# A nanobody against ribosomal protein L18e

The binder covers a surface of helices, short strands and loops on 50S ribosomal protein L18e from the DPANN group, where greasy and aromatic side chains lie among charged ones. The binder is a nanobody, with three binding loops, CDR1 to CDR3, on a supporting framework.

Target sequence: MKLRNFTDNSKKELILALKKQHVKDKKQLWLDLAKRLNKASRNMPAVNLKKIEQNTKENDIVIVAGKILSDGELSKKITLCSFNASESALDKIKEANCKYIGFDELMKLKKLNNVKIMA

Starting binder: QVQLVESGGGLVQAGGSLRLSCGASGTTGTFIWMGWYRQASGKQRELVASINMFGGTDYADSVKGRFTISRDNAKNTVYLQMNSLKPEDTAVYYCKANDNRDGRLNSYWGQGTQVTVSS

Residues are numbered sequentially along each chain, not by an antibody scheme. Every structure and outcome here reflects a model's prediction, not a laboratory measurement. Each variant is made from the running best, initially the starting binder, and compared with it.

1. True or false: the variant with N to D at position 98 is predicted to bind about as well as the running best? False; it fares far worse. In CDR3, the binder's N98 rests against target L90, but with aspartate the model finds no reliable placement for the binder. A negative charge is probably unwelcome beside that leucine and the target's acidic E87.

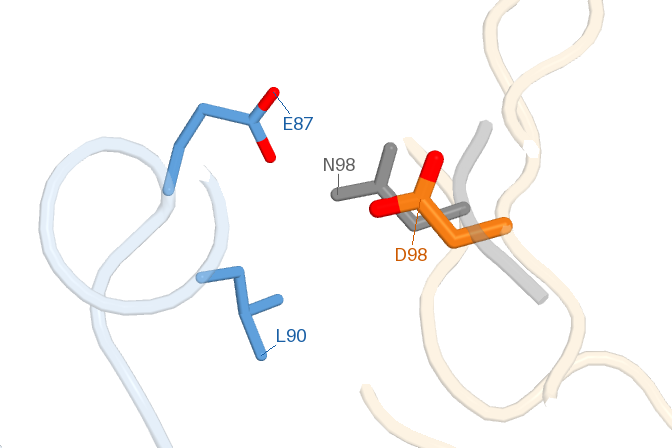
N to D at position 98 near target E87 and L90, with the old side chain gray, the new one orange and target residues blue. The close-ups each come from a single predicted structure, whose polar contacts are dashed; the text counts only contacts that most of the models share.

2. Would a variant with G to P at position 55, G to T at position 103 and S to R at position 107 bind less well? Yes, far less well, by prediction. The binder's G55, in CDR2, hydrogen-bonds through its backbone to target T7. In CDR3, G103 pairs backbone to backbone with target Y100, while S107 grazes target D91 and K94. The variant has no convincing docked arrangement. Replacing either glycine could strain the backbone, but no single mutation can be blamed.

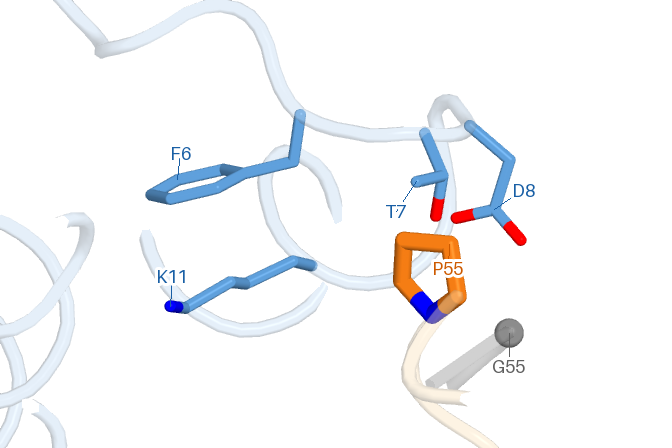
G to P at position 55, with the variant laid onto the earlier design's pose, near target F6, T7, D8 and K11.

3. What would you expect from N to I at position 98? Expect stronger binding in the prediction. Like the asparagine, the isoleucine lies against target L90, so the gain probably comes from giving that leucine a nonpolar partner. I98 is carried forward.

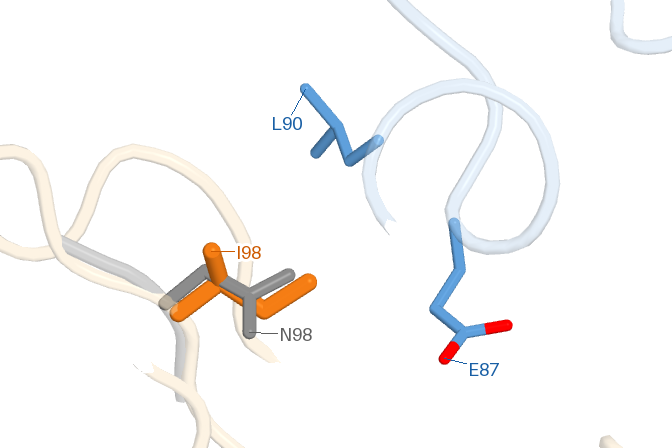
N to I at position 98, beside target E87 and L90.

4. Does L to Y at position 105 disrupt association with the target? Yes, predicted binding is far weaker. The binder's L105, in CDR3, nestles among target L90, I93, K94 and Y100, and with tyrosine the model cannot settle on a complex. The larger, rigid ring and its hydroxyl may not fit this mostly greasy hollow.

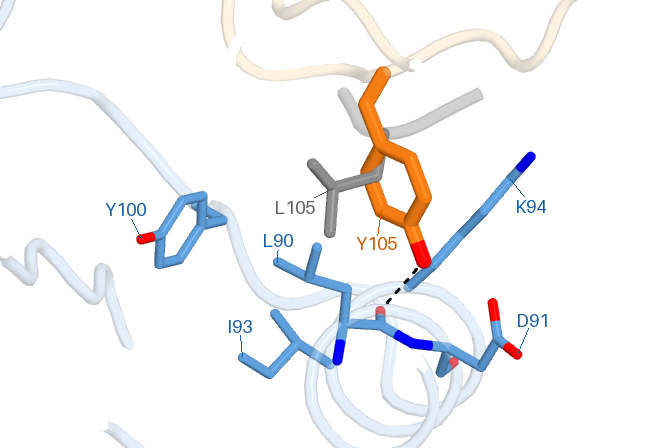
L to Y at position 105, among target L90, D91, I93, K94 and Y100.

5. Suppose I'm considering ordering the variant with N in place of L at position 105: is it predicted to bind better or worse? Far worse. Leucine's packing in the hollow gives way to an uncertain placement of the whole binder. Asparagine is close to leucine in shape but polar, which suggests that the site needs a hydrophobic side chain.

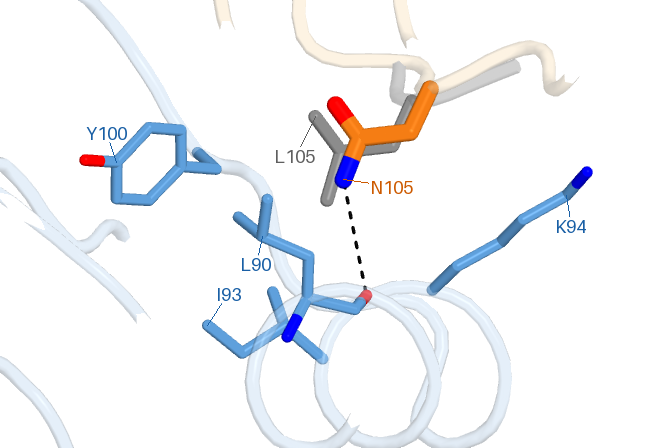
L to N at position 105, among target L90, I93, K94 and Y100.

6. True or false: I to N at position 98, L to W at position 105 and S to H at position 107 together leave predicted binding about equal? False; it is far weaker. The variant gives up both I98 and L105, which cover target L90, along with the lightly touching S107, and no dependable complex emerges. Undoing the earlier gain and crowding the hollow could both contribute, but their effects cannot be separated.

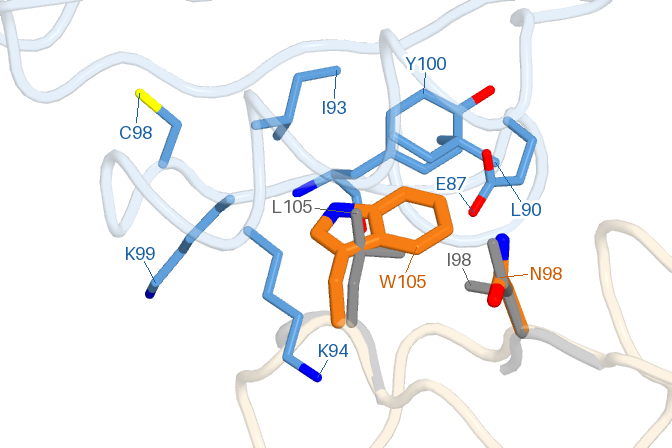
L to W at position 105 and I to N at position 98, with the variant laid onto the earlier design's pose, near target E87, L90, I93, K94 and Y100.

7. Would G to S at position 56 make the binder bind less well? No, it is predicted to bind far better. The binder's G56, in CDR2, has no consistent target contact, and serine only brushes target F83 and N84. So light a touch does not explain so large a gain, though serine may steady the loop, being less flexible than glycine. S56 joins I98 in the running best.

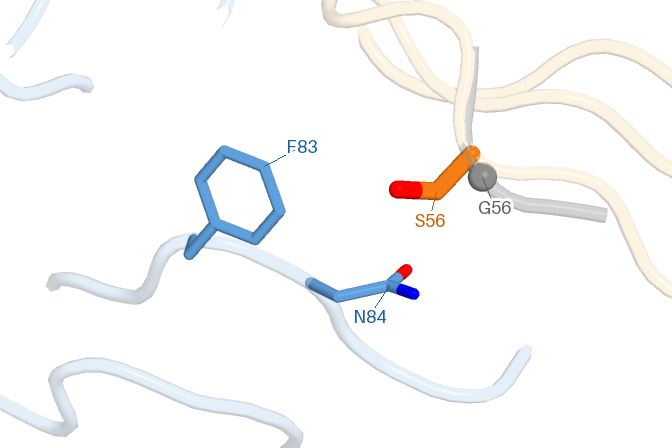
G to S at position 56, near target F83 and N84.

8. What should happen with L to E at position 105? Expect far weaker binding, according to the model, which no longer places the binder with any certainty. Glutamate puts a charge where leucine meets target L90, I93 and Y100. Shedding water there is probably too costly, even with target K94 nearby.

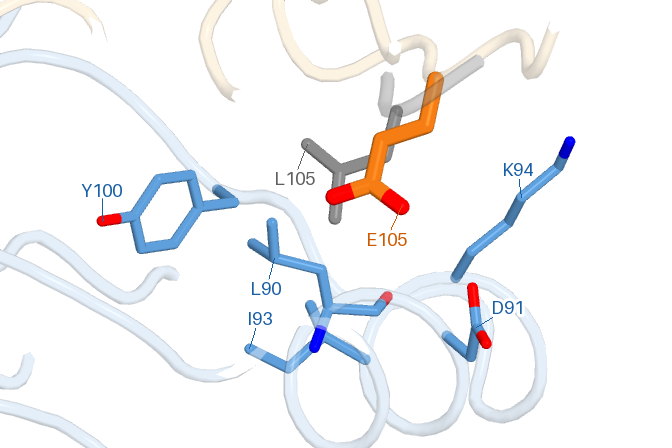
L to E at position 105, among target L90, D91, I93, K94 and Y100.

9. Does D to E at position 102 disrupt association? No, predicted binding is essentially unaffected. In CDR3, the binder's D102 only skims target E105, and the longer glutamate makes no lasting contact. The charge is unchanged and little is at stake in this contact, so the tie is unsurprising. D102 stays.

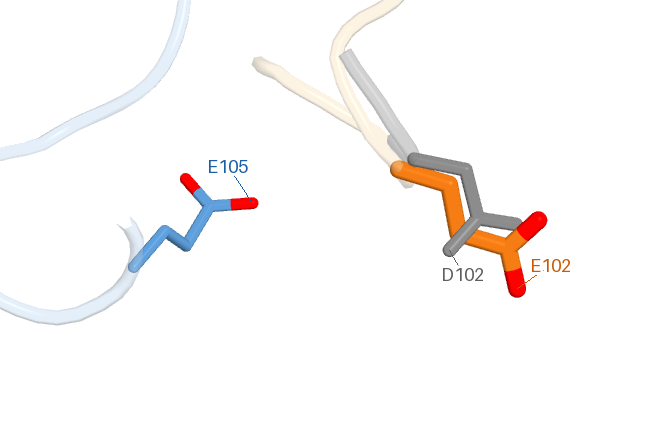
D to E at position 102, near target E105.

10. If I order the variant with I to F at position 51, should I expect better or worse binding? Far worse, the model predicts. The binder's I51, in CDR2, makes no regular target contact, while phenylalanine just reaches target F6. Binder Y37 also gains packing against target E87, and S56 a hydrogen bond to target N84. These additions do not explain the drop; the ring may disturb the nanobody's own packing beneath the loop.

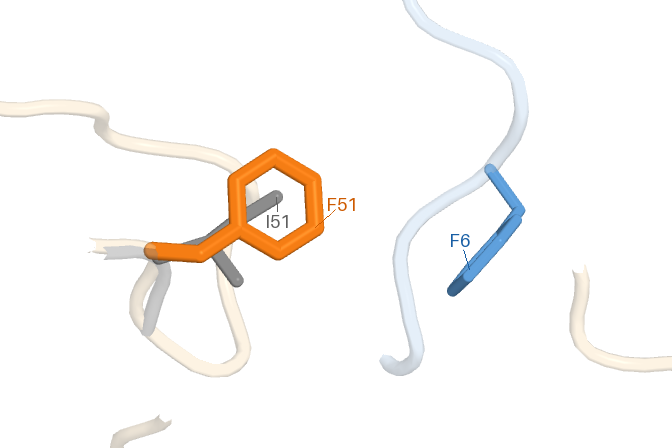
I to F at position 51, near target F6.

11. True or false: the variant with I to R at position 98 is predicted to bind about as well as the running best? True. Arginine keeps the contact with target L90 and adds salt bridges to target E87 and D91. However, binder I32 loses its contact with L90, and binder K96 loses its packing against E87 and its bridge to D91. The gains and losses seem to cancel, and I98 remains.

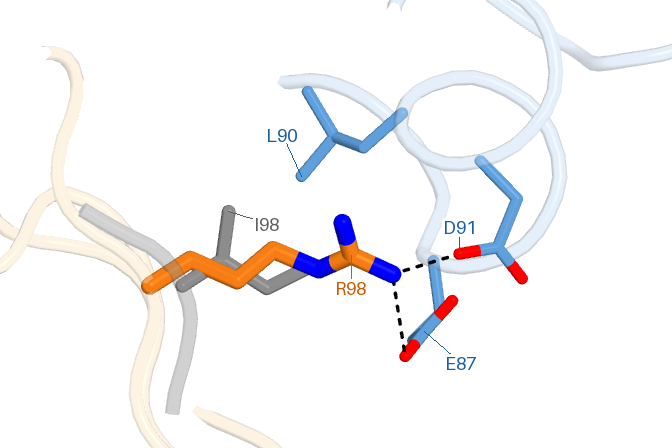
I to R at position 98, beside target E87, L90 and D91.

12. Would I to P at position 32, F to Y at position 54 and N to S at position 100 together weaken binding? No, predicted binding improves. In CDR1, proline keeps isoleucine's contact with target Y100 but leaves L90. In CDR2, tyrosine still lies against target L14 and F83, trades S10 for F103, and hydrogen-bonds to that residue's backbone. In CDR3, serine retains asparagine's hydrogen bond to the target Y100 backbone but drops the one to E105. Elsewhere, binder Y37 gains packing against target E87, and binder K96 loses its bridge to D91. All three mutations are carried forward, and the credit belongs to the set.

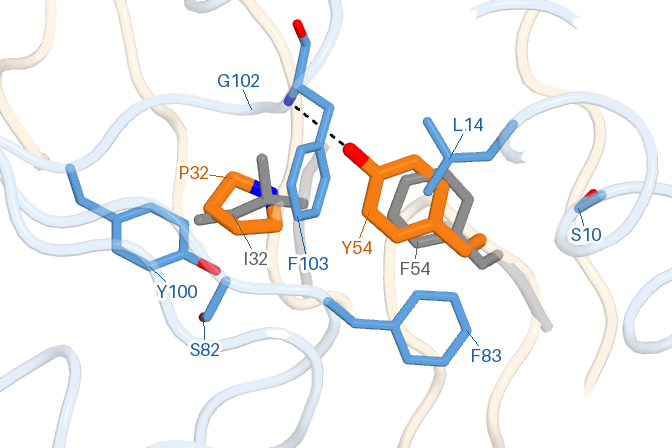
F to Y at position 54 and I to P at position 32, with target S10, L14, F83, Y100 and F103.

13. What would you expect from S to R at position 100? Expect weaker binding in the prediction. Arginine lies along target Y100 and I101 and forms a salt bridge with E105, but serine's hydrogen bond to the Y100 backbone is gone. That bond to the target's strand may be worth more than a charge pair at the surface.

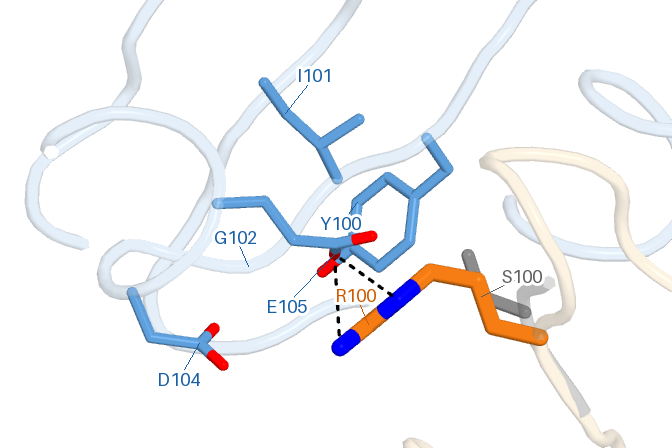
S to R at position 100, near target Y100, I101 and E105.

14. Does S to N at position 107 disrupt association? No, predicted binding stays about the same. The binder's serine makes only glancing contact with target D91 and K94, whereas asparagine hydrogen-bonds to D91. At the edge of the interface, such a bond probably does little more than replace one with water. S107 is retained.

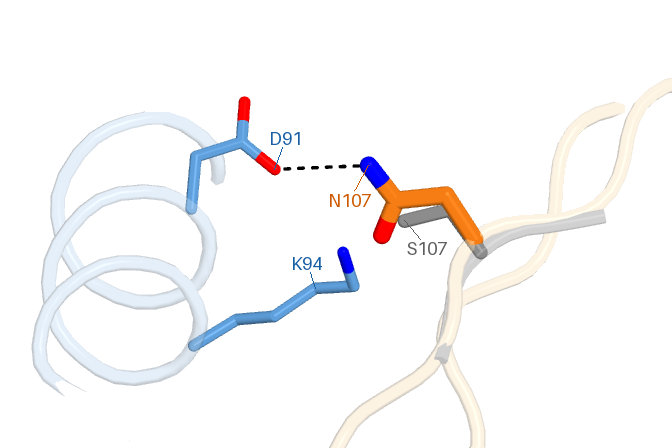
S to N at position 107, near target D91 and K94.

15. Before ordering a variant with D to H at position 102, G to M at position 103 and L to F at position 105, should I expect better or worse binding? Far worse, by prediction. Histidine, like aspartate, hardly meets target E105. Methionine leans on target K99, but glycine's backbone pairing with target Y100 disappears. Phenylalanine keeps leucine's neighbours and adds a backbone hydrogen bond to target K94. Binder S100 and R101 gain contacts, while Y37 loses its packing against target E87. The lost backbone pairing or the bulkier ring could be responsible, but neither is tested alone.

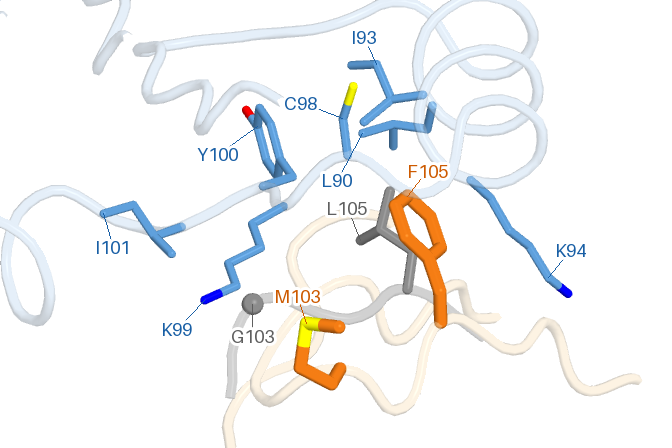
L to F at position 105 and G to M at position 103, with target L90, I93, K94, K99 and Y100.

16. True or false: L to I at position 105 leaves predicted binding about equal? False; the variant is worse. Isoleucine still meets target I93, K94 and Y100 but no longer L90, and binder D102 comes close to the like-charged target E105. Since leucine and isoleucine match in size and are both greasy, the hollow appears to select for shape too.

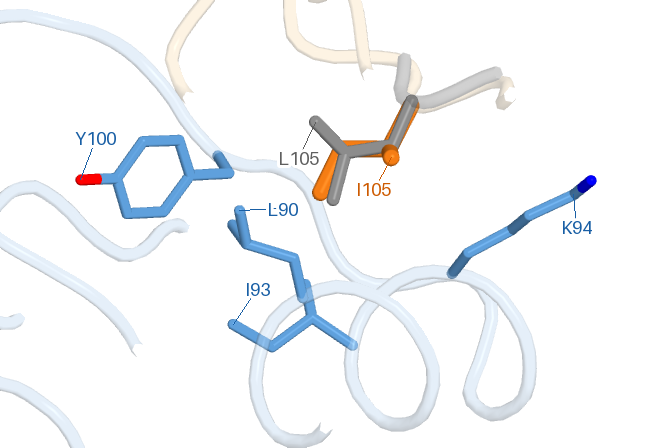
L to I at position 105, among target L90, I93, K94 and Y100.

17. Would G to D at position 55 make the binder bind less well? No, about as well in the model. In the running best, G55 no longer has a persistent target contact. Aspartate rests against target T7 and S10 and hydrogen-bonds to S10, while binder P32 picks up target L90. These contacts bring no clear benefit, perhaps because the charge gives up water to make them, and G55 stays.

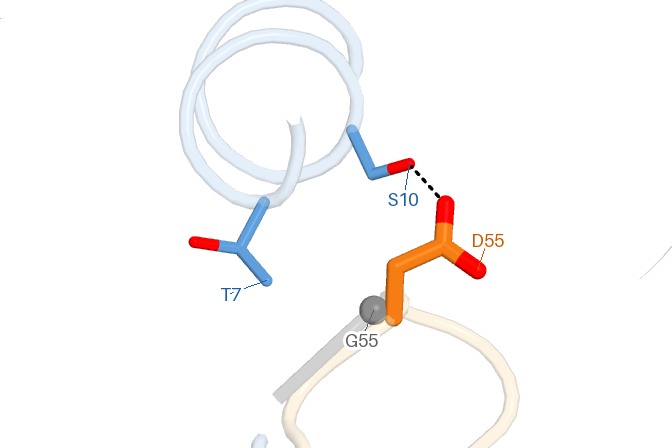
G to D at position 55, beside target T7 and S10.

18. What should happen with G to Y at position 55? Expect roughly unchanged binding, going by the prediction. Unlike the glycine, tyrosine packs against target S10 and makes a backbone hydrogen bond to T7. The binder shifts, with its Y54 gaining a backbone hydrogen bond to target S10 and its S107 a hydrogen bond to target K94. This position seems to accept quite different side chains without rewarding them, so the running best is unchanged.

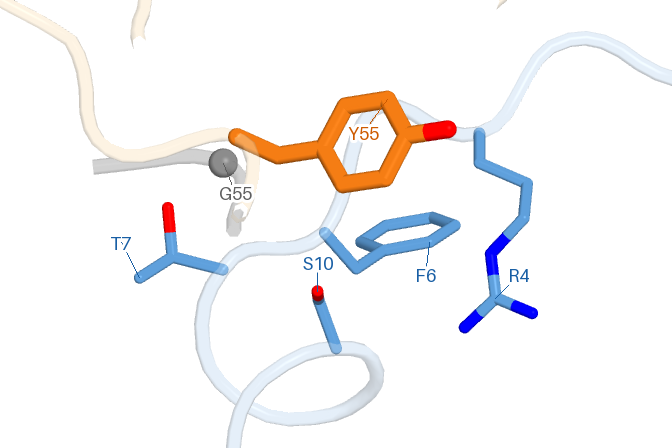
G to Y at position 55, near target R4, F6, T7 and S10.

19. Does Y to V at position 54 disrupt association? Yes, predicted binding is weaker. Valine keeps target F83 and gains packing and a backbone hydrogen bond with S10. It loses tyrosine's contacts with target L14 and F103, including the hydrogen bond to the F103 backbone. It is probably too short to span this hydrophobic patch.

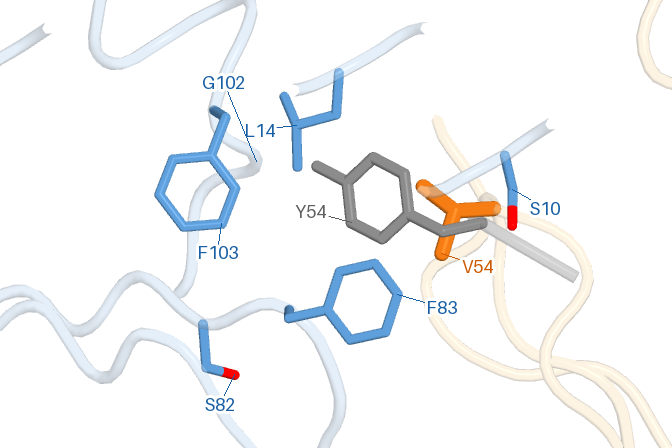
Y to V at position 54, near target S10, L14, F83 and F103.

The best design overall comes from variant 12, carrying P32, Y54, S56, I98 and S100. It is predicted to bind far better than the starting binder, and its interface is modelled with confidence.

Final binder: QVQLVESGGGLVQAGGSLRLSCGASGTTGTFPWMGWYRQASGKQRELVASINMYGSTDYADSVKGRFTISRDNAKNTVYLQMNSLKPEDTAVYYCKAIDSRDGRLNSYWGQGTQVTVSS

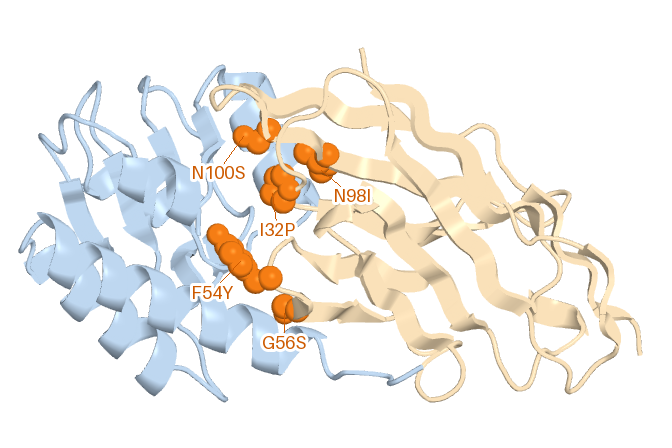
The whole final complex, with the target pale blue, the binder pale orange and side chains that differ from the start as orange spheres.

What does this target want from a binder? The predictions favor nonpolar cover over the helix bearing target L90 and I93. Binder position 105 is best as leucine: polar, charged and tyrosine replacements fare far worse, and even isoleucine falls short. Position 98 favors isoleucine or arginine over asparagine, and disfavors aspartate. Nearby, binder W33, Y37 and K96 surround target E87 with packing, a hydrogen bond and a salt bridge, though none is varied here.

Along the target's strand, the favored design holds the backbone of Y100 through a small polar residue at binder position 100 and glycine at 103, with P32 against the target's ring. In CDR2, the predictions favor an aromatic residue at 54, reaching target L14, F83 and F103, and serine at 56, which in the final model joins binder N52 in hydrogen-bonding to target N84.

The predictions argue against phenylalanine at binder position 51 and against trading the backbone hydrogen bond at 100 for a salt bridge. Single mutations at 55, 102 and 107 make little difference, even when they add contacts.